The target is Immunity protein 43, from Gammaproteobacteria, and the sequence used here may cover just one domain. Its binding site is mostly loops, with a few helix and strand residues, and mixes aromatic and charged side chains.

The target sequence: MKVYIVKPDTSYRFMYPEDEVYDSDFWEFKCNELAGKLPLHFTAYLSDKKEEPIPDIAWIGMSTFAFKEAVAEYMVEILEESGELLPFTVNDEQWYCLNILQKADDALDTEKSEYEYNEGGIKFGLKNIVLKAEKLPATGLFKIKGDNYTSTFCVDDQSTDEGVLGSFFCAVASGKLTGVTFQEVTLV

The starting design, a 68-residue helical minibinder: NQEVLDFAREIAQAIAAEDDPDEIKRLLQKLQFLLEDNGMLSSMADVLDELDFGENEDDVKAYKPPRR

Computed backbone of the complex, before any changes:
């Protein structure tokens, strides 16, 4: 079993939802259901960095990942197990934004993990993340309370067929999908 | 909040001084963490707009949210 932090690839363009959506109270991805509360059809636009290509998986609104329609369909079982797919469009093309609902709040090893602080004691990062393997979900993507649901994690358990089929890391690698990078997390 | 904004500006100044794209990415992620953890993510664009990033402007813009 391995776990990765899913990071945006800054070699690719990012997305921003239209200002009305971005400035709303519901543009907050803290593992709370959104689809059943509000009509979530919106548009988004691409970042100004026109030399960069459009990715298969895009960082959107500084908050979460979005998937081109064909990409979302390709990995739909992984994504829907992990949370909600919220539809939107970019230049009249269908995309889906992932609202992760799967949590592993008990997984953070608070004794072995370290937060970053400045000289004045202001917390500004999670320096060393150590997760308890026994507290992790078997498949999909998840978030943890320990960093205020900021990072996106994925579990990669290649010891079983279900673990391989439920691995976001494997799906990205097999599809040669662009827009994300992976940082391995220490497990105990 | 003013201590958080002051530190956010220090991180932004470190980004402006940085030439390594991987380090710029790391610092931008830390700026986002800081501001979001304090309920101030909407300030990120304003903090970044205070500085000139020169040749790195496009890399920084990739992380800069639209202004409200």
């Amino acid at each position: 079993m391995k776990v990765y932090i899913v990071k945006p690839d800054t070699s690719y363009r990012f997305m921003y939802p239209e200002d009305e959506v971005y400035d709303s109270d519901f543009w907050e991805f803290k593992c709370n259901e959104l689809a059943g509360k509000l009509p979530l059809h919106f548009t988004a636009y691409l970042s100004d960095k026109k030399e960069e290509p459009i990715p298969d998986i895009a960082w959107i609104g500084m908050s979460t990942f979005a998937f081109k329609e064909a990409v979302a369909e390709y990995m739909v079982e992984i994504l829907e197990e992990s949370g909600e797919l919220l539809p939107f469009t970019v230049n009249d093309e269908q995309w889906y934004c992932l609202n992760i609902l799967q949590k592993a709040d008990d997984a953070l090893d608070t004794e072995k993990s370290e937060y970053e602080y400045n000289e004045g004691g202001i917390k500004f990062g999670l320096k060393n993340i150590v997760l308890k393997a026994e507290k992790l979900p078997a498949t999909g993507l998840f978030k943890i309370k320990g960093d205020n649901y900021t990072s996106t994690f994925c579990v990669d358990d290649q010891s079983t067929d279900e673990g391989v089929l439920g691995s976001f890391f494997c799906a990205v690698a097999s599809g040669k999908l662009t827009g994300v990078t992976f940082q391995e997390v220490t497990l105990v | 909040n003013q201590e958080v904004l002051d530190f956010a500006r220090e991180i932004a100044q470190a980004i402006a001084a940085e030439d390594d794209p991987d380090e710029i990415k790391r610092l931008l992620q830390k700026l986002q963490f800081l501001l979001e953890d304090n309920g101030m993510l909407s300030s990120m664009a304003d903090v970044l707009d205070e500085l000139d990033f020169g040749e790195n402007e496009d890399d920084v813009k990739a992380y800069k949210p639209p202004r409200r």

Nothing here is measured: every structure and outcome comes from a prediction model. Each candidate makes one edit to the template, meaning the best design so far.

## F7->I

In the binder's first helix, F7 rests against target N118, I122 and F124. Does F7->I reduce predicted affinity? Yes, it does, and the model finds no reliable pose. Branched isoleucine probably cannot cover the surface that the flat ring does.

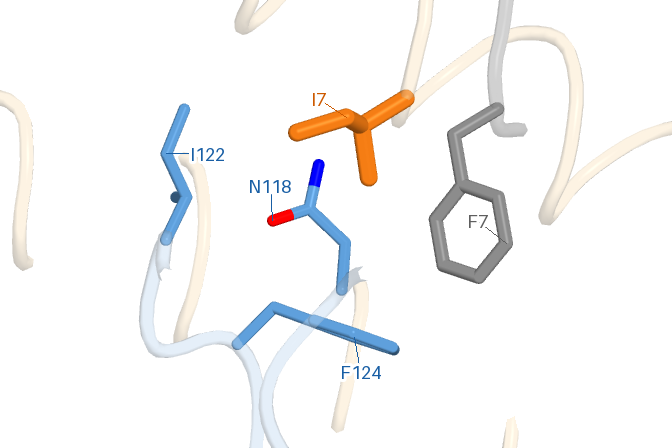
F7->I beside target N118, I122 and F124, with the old side chain gray, the new one orange and target residues blue. Throughout, dashed lines are the polar contacts of just the one model drawn; a bond that most other predictions lack is treated as absent in the text.

## V4->R

Binder V4, in the same helix, grazes target I122. What is the net effect of V4->R? A predicted loss in binding, with the binder's placement uncertain. A long, charged side chain may be a poor neighbor for the greasy I122.

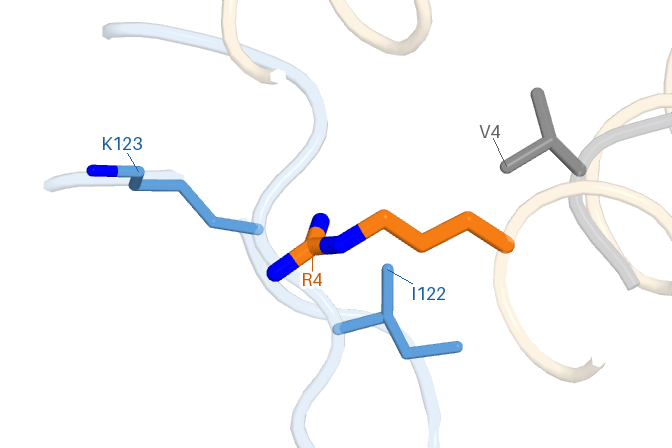
V4->R near target I122 and K123.

## F33->S

In the binder's second helix, F33 lies against target F124, G125 and D147. Which is predicted to bind more tightly, the F33->S candidate or the template? The template. The candidate has no dependable pose, plausibly because small, polar serine gives up the ring's packing.

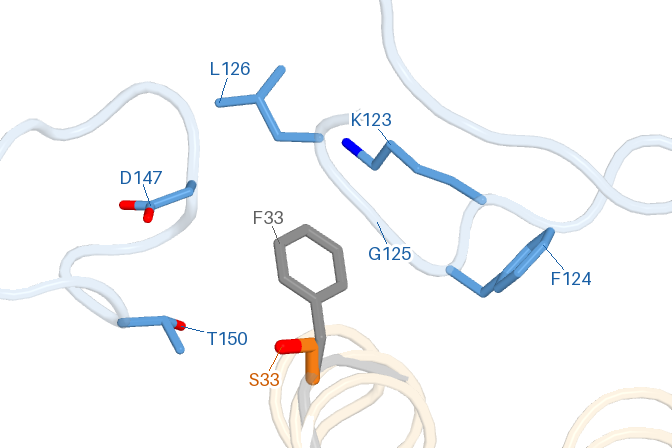
F33->S laid onto the template's pose, with target residues including F124, G125 and D147.

## Q32->M

Next door, binder Q32 hydrogen-bonds to the backbone of target M62. What does Q32->M do to computed affinity? Nothing meaningful, so the starting design remains the template. Methionine cannot make that bond and only brushes target M62 and T150, suggesting the bond contributes little.

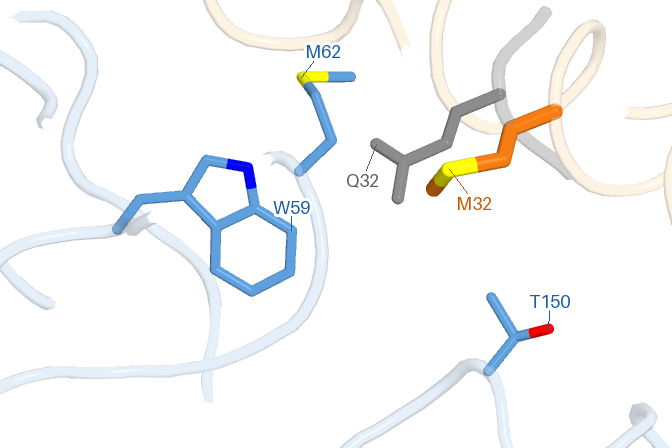
Q32->M with target W59, M62 and T150.

## P21->R

Binder P21, early in the second helix, has no consistent contact with the target. Does P21->R reduce predicted affinity? No, it raises it, and this candidate becomes the template.

The arginine lies against target F14, hydrogen-bonds to Y16 and forms a salt bridge with E52. Its long stem and charged tip suit this mix of rings and acid, apparently outweighing repulsion from the target's nearby K49.

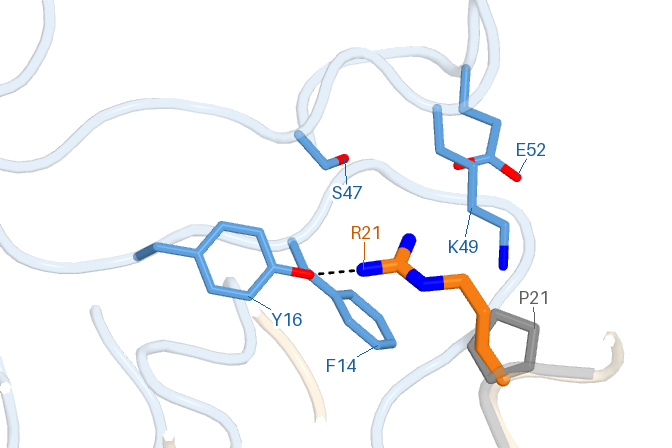
P21->R with the old binder laid onto the new pose, among target F14, Y16, S47, K49 and E52.

## Y63->F

In the binder's fourth helix, Y63 touches target M62 and hydrogen-bonds to its backbone. What is the net effect of Y63->F? None is predicted, and the template keeps tyrosine. Phenylalanine loses the bond but still meets M62, so the hydroxyl looks dispensable.

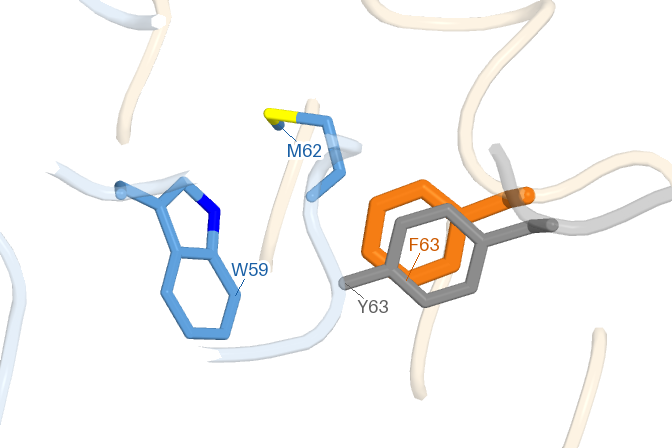
Y63->F beside target W59 and M62.

## F33->L

Binder F33 now nestles among target Y115, K123, F124, G125 and D147. Between the F33->L candidate and the template, which binds more tightly in the model? The template does.

Leucine meets target T150 instead, and the binder shifts, bringing its Q32 and L41 against target M62 and its E36 against T150. Hydrophobicity alone seems not to replace the ring's size and shape.

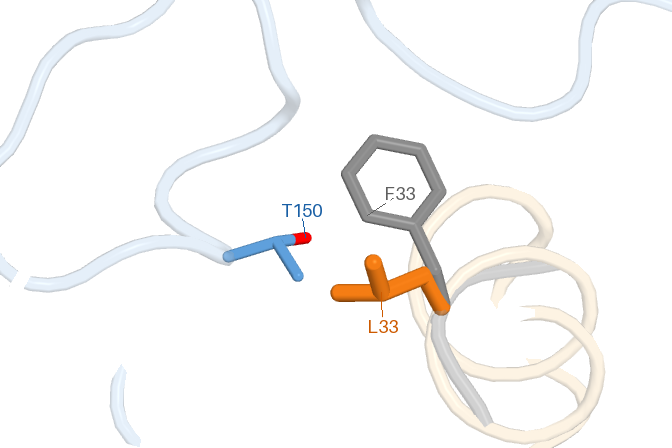
F33->L near target T150, with the old binder laid onto the new pose.

## F33->T

The template still has F33 against the target loop around F124. What does F33->T do to predicted affinity? It lowers it.

The pose shifts, with threonine on target T150. Binder Q32 and M44 reach target M62, and the backbone of binder K64 bonds to target Y16, but binder D37 loses its salt bridge to target K123. Threonine is probably too small to hold the original arrangement.

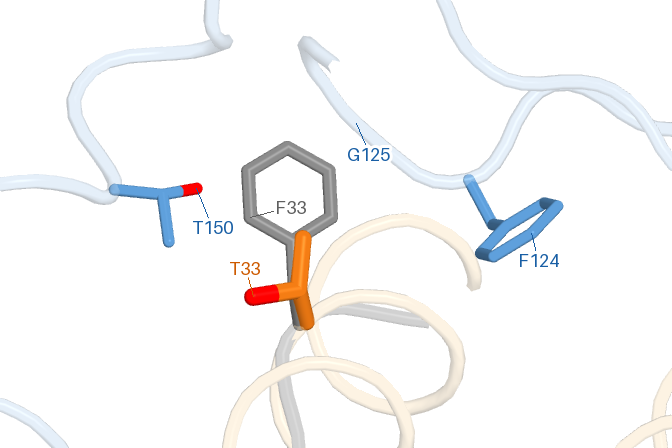
F33->T with target F124, G125 and T150, the old binder laid onto the new pose.

## R21->V

Binder R21 engages target F14, Y16 and E52. Does R21->V reduce modelled affinity? Yes, so arginine stays. Valine merely skims target K49 and, like the original proline, seems to lack the reach and polar tip those contacts need.

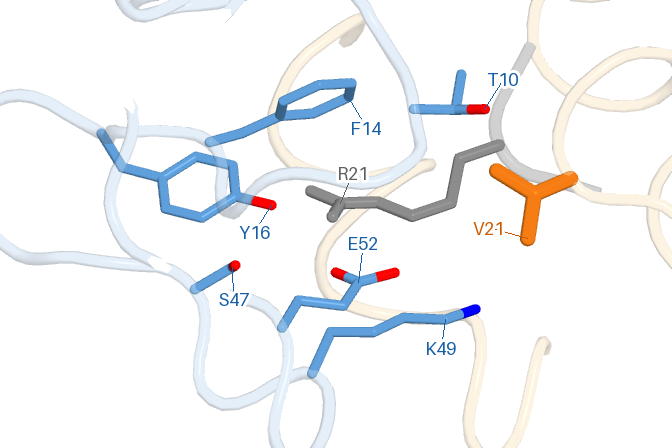
R21->V with target residues including F14, Y16, K49 and E52.

## E3->K

Binder E3, in the first helix, lightly touches target I122. What is the net effect of reversing its charge with E3->K? No predicted change, and the edit is not kept.

Lysine touches I122 just as lightly, which may be why charge matters little here. Elsewhere, binder D22, D58 and D59 pick up target T10, S47 and F14 respectively, while binder Y63 leaves target M62.

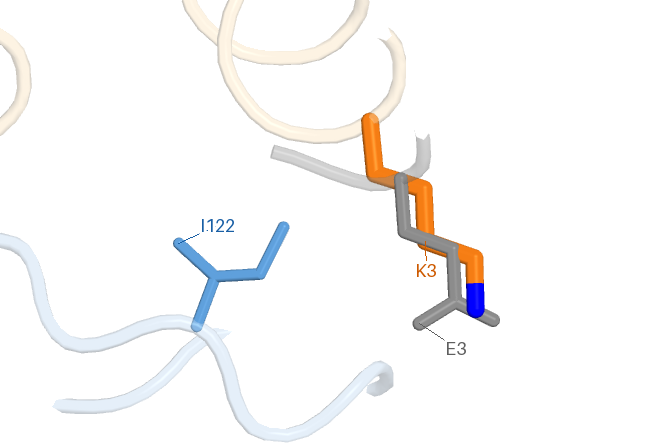
E3->K beside target I122.

## F33->S with R21 present

The F33->S edit returns, replacing the ring beside target F124 and G125 in a binder that now carries R21. Which is expected to bind more tightly? The template, by a wide margin. No trustworthy pose emerges, so the arginine apparently cannot make up for the missing ring.

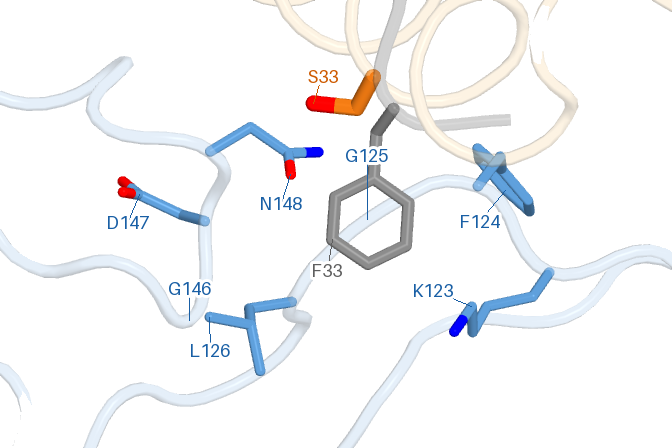
F33->S with target residues including K123, F124, G125 and D147.

## F33->R

Binder F33 also borders the target's acidic D147 and basic K123. What does F33->R do to computed affinity? It lowers it sharply, leaving the pose unresolved. Together with serine, leucine and threonine, arginine points to a site that prefers an aromatic ring.

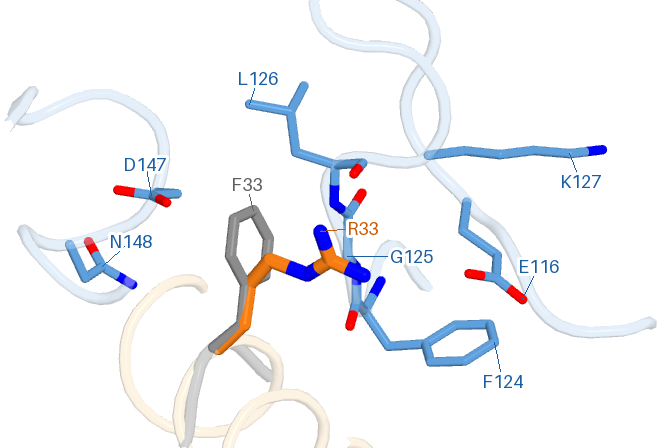
F33->R laid onto the template's pose, with target residues including E116, F124, G125 and D147.

## F7->R

In the current template, binder F7 sits against target N118 and F124. Does F7->R reduce predicted affinity? Yes, severely, and the model cannot place the binder reliably. Since isoleucine also loses here, ring-against-ring packing with F124 is probably what counts.

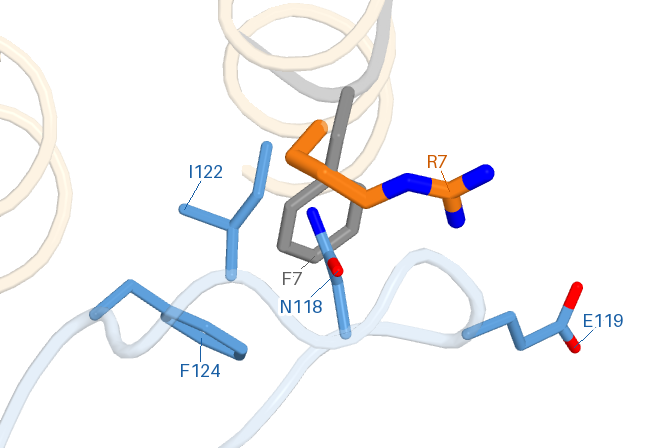
F7->R with target N118, E119, I122 and F124.

## P66->R

Binder P66, in the tail loop, just grazes target S24. What is the net effect of P66->R? A large predicted gain in binding, and the edit joins R21 in the template.

R66 rests against target D23 and makes a backbone-to-backbone hydrogen bond with target Y22. Proline restricts the chain and has no amide hydrogen, so replacing it may let the tail pair with the target. Positive charge may also suit the acidic D23.

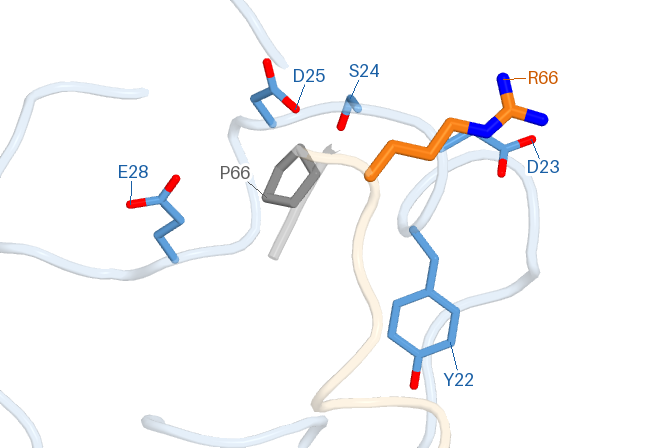
P66->R with target Y22, D23, S24, D25 and E28.

## K30->E

The binder's K30, in the second helix, forms a salt bridge with target E116 and leans on F124. Which binds more tightly in the model, the K30->E candidate or the template? The template, by far.

Glutamate still touches F124 but puts a negative charge beside E116, likely turning attraction into repulsion. The fourth helix changes partners too. Binder D58 leaves target Y45 and nears the like-charged D48, binder D59 stops packing against target Y16, and binder A62 gains a backbone hydrogen bond to target Y22.

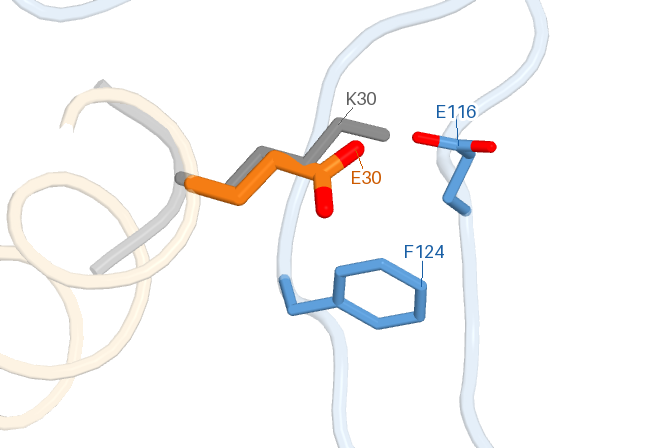
K30->E beside target E116 and F124.

## K25->L

Binder K25, also in the second helix, lies against target P8 and W59. What does K25->L do to predicted affinity? It raises it, and the edit is kept.

Leucine settles against target F14, and this largely nonpolar patch plausibly prefers an uncharged side chain. Binder D22 also gains packing and a hydrogen bond with target T10, while binder R21 is no longer close to target K49.

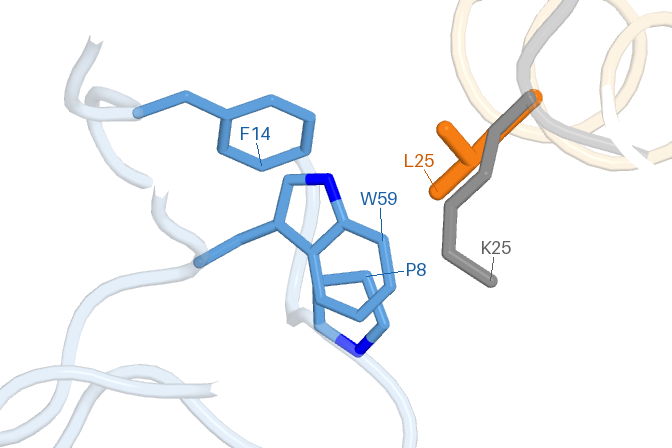
K25->L with target P8, F14 and W59.

## What this target wants

The best design combines P21->R, K25->L and P66->R, and is predicted to bind far better than the start, with a confidently modelled interface.

Its sequence: NQEVLDFAREIAQAIAAEDDRDEILRLLQKLQFLLEDNGMLSSMADVLDELDFGENEDDVKAYKPRRR

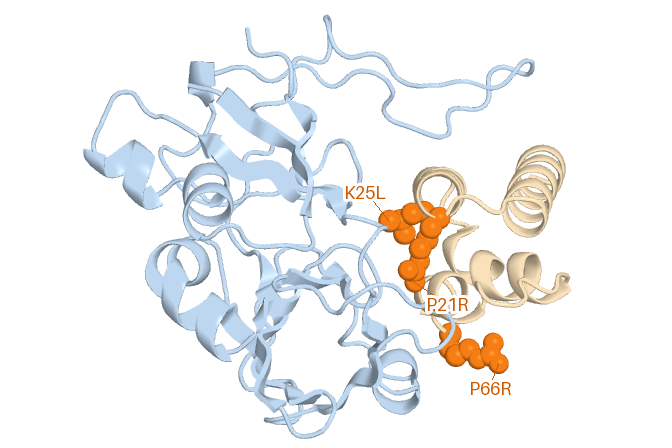
The whole final complex, with the target pale blue, the binder pale orange and the edited side chains R21, L25 and R66 as orange spheres.

The predictions favor phenylalanine at binder positions 7 and 33, both against target F124, with a positive residue at 30 to pair with target E116. Around target F14, they favor leucine at binder position 25 and arginine at 21, long enough to reach target Y16. In the tail, they prefer arginine to proline at 66, though the final model shows no steady contact there, leaving the reason uncertain.

Binder positions 3, 32 and 63 each tolerate the one edit tried. The predictions argue against giving up either ring at 7 or 33, an acid at 30, arginine at 4 and a short side chain at 21.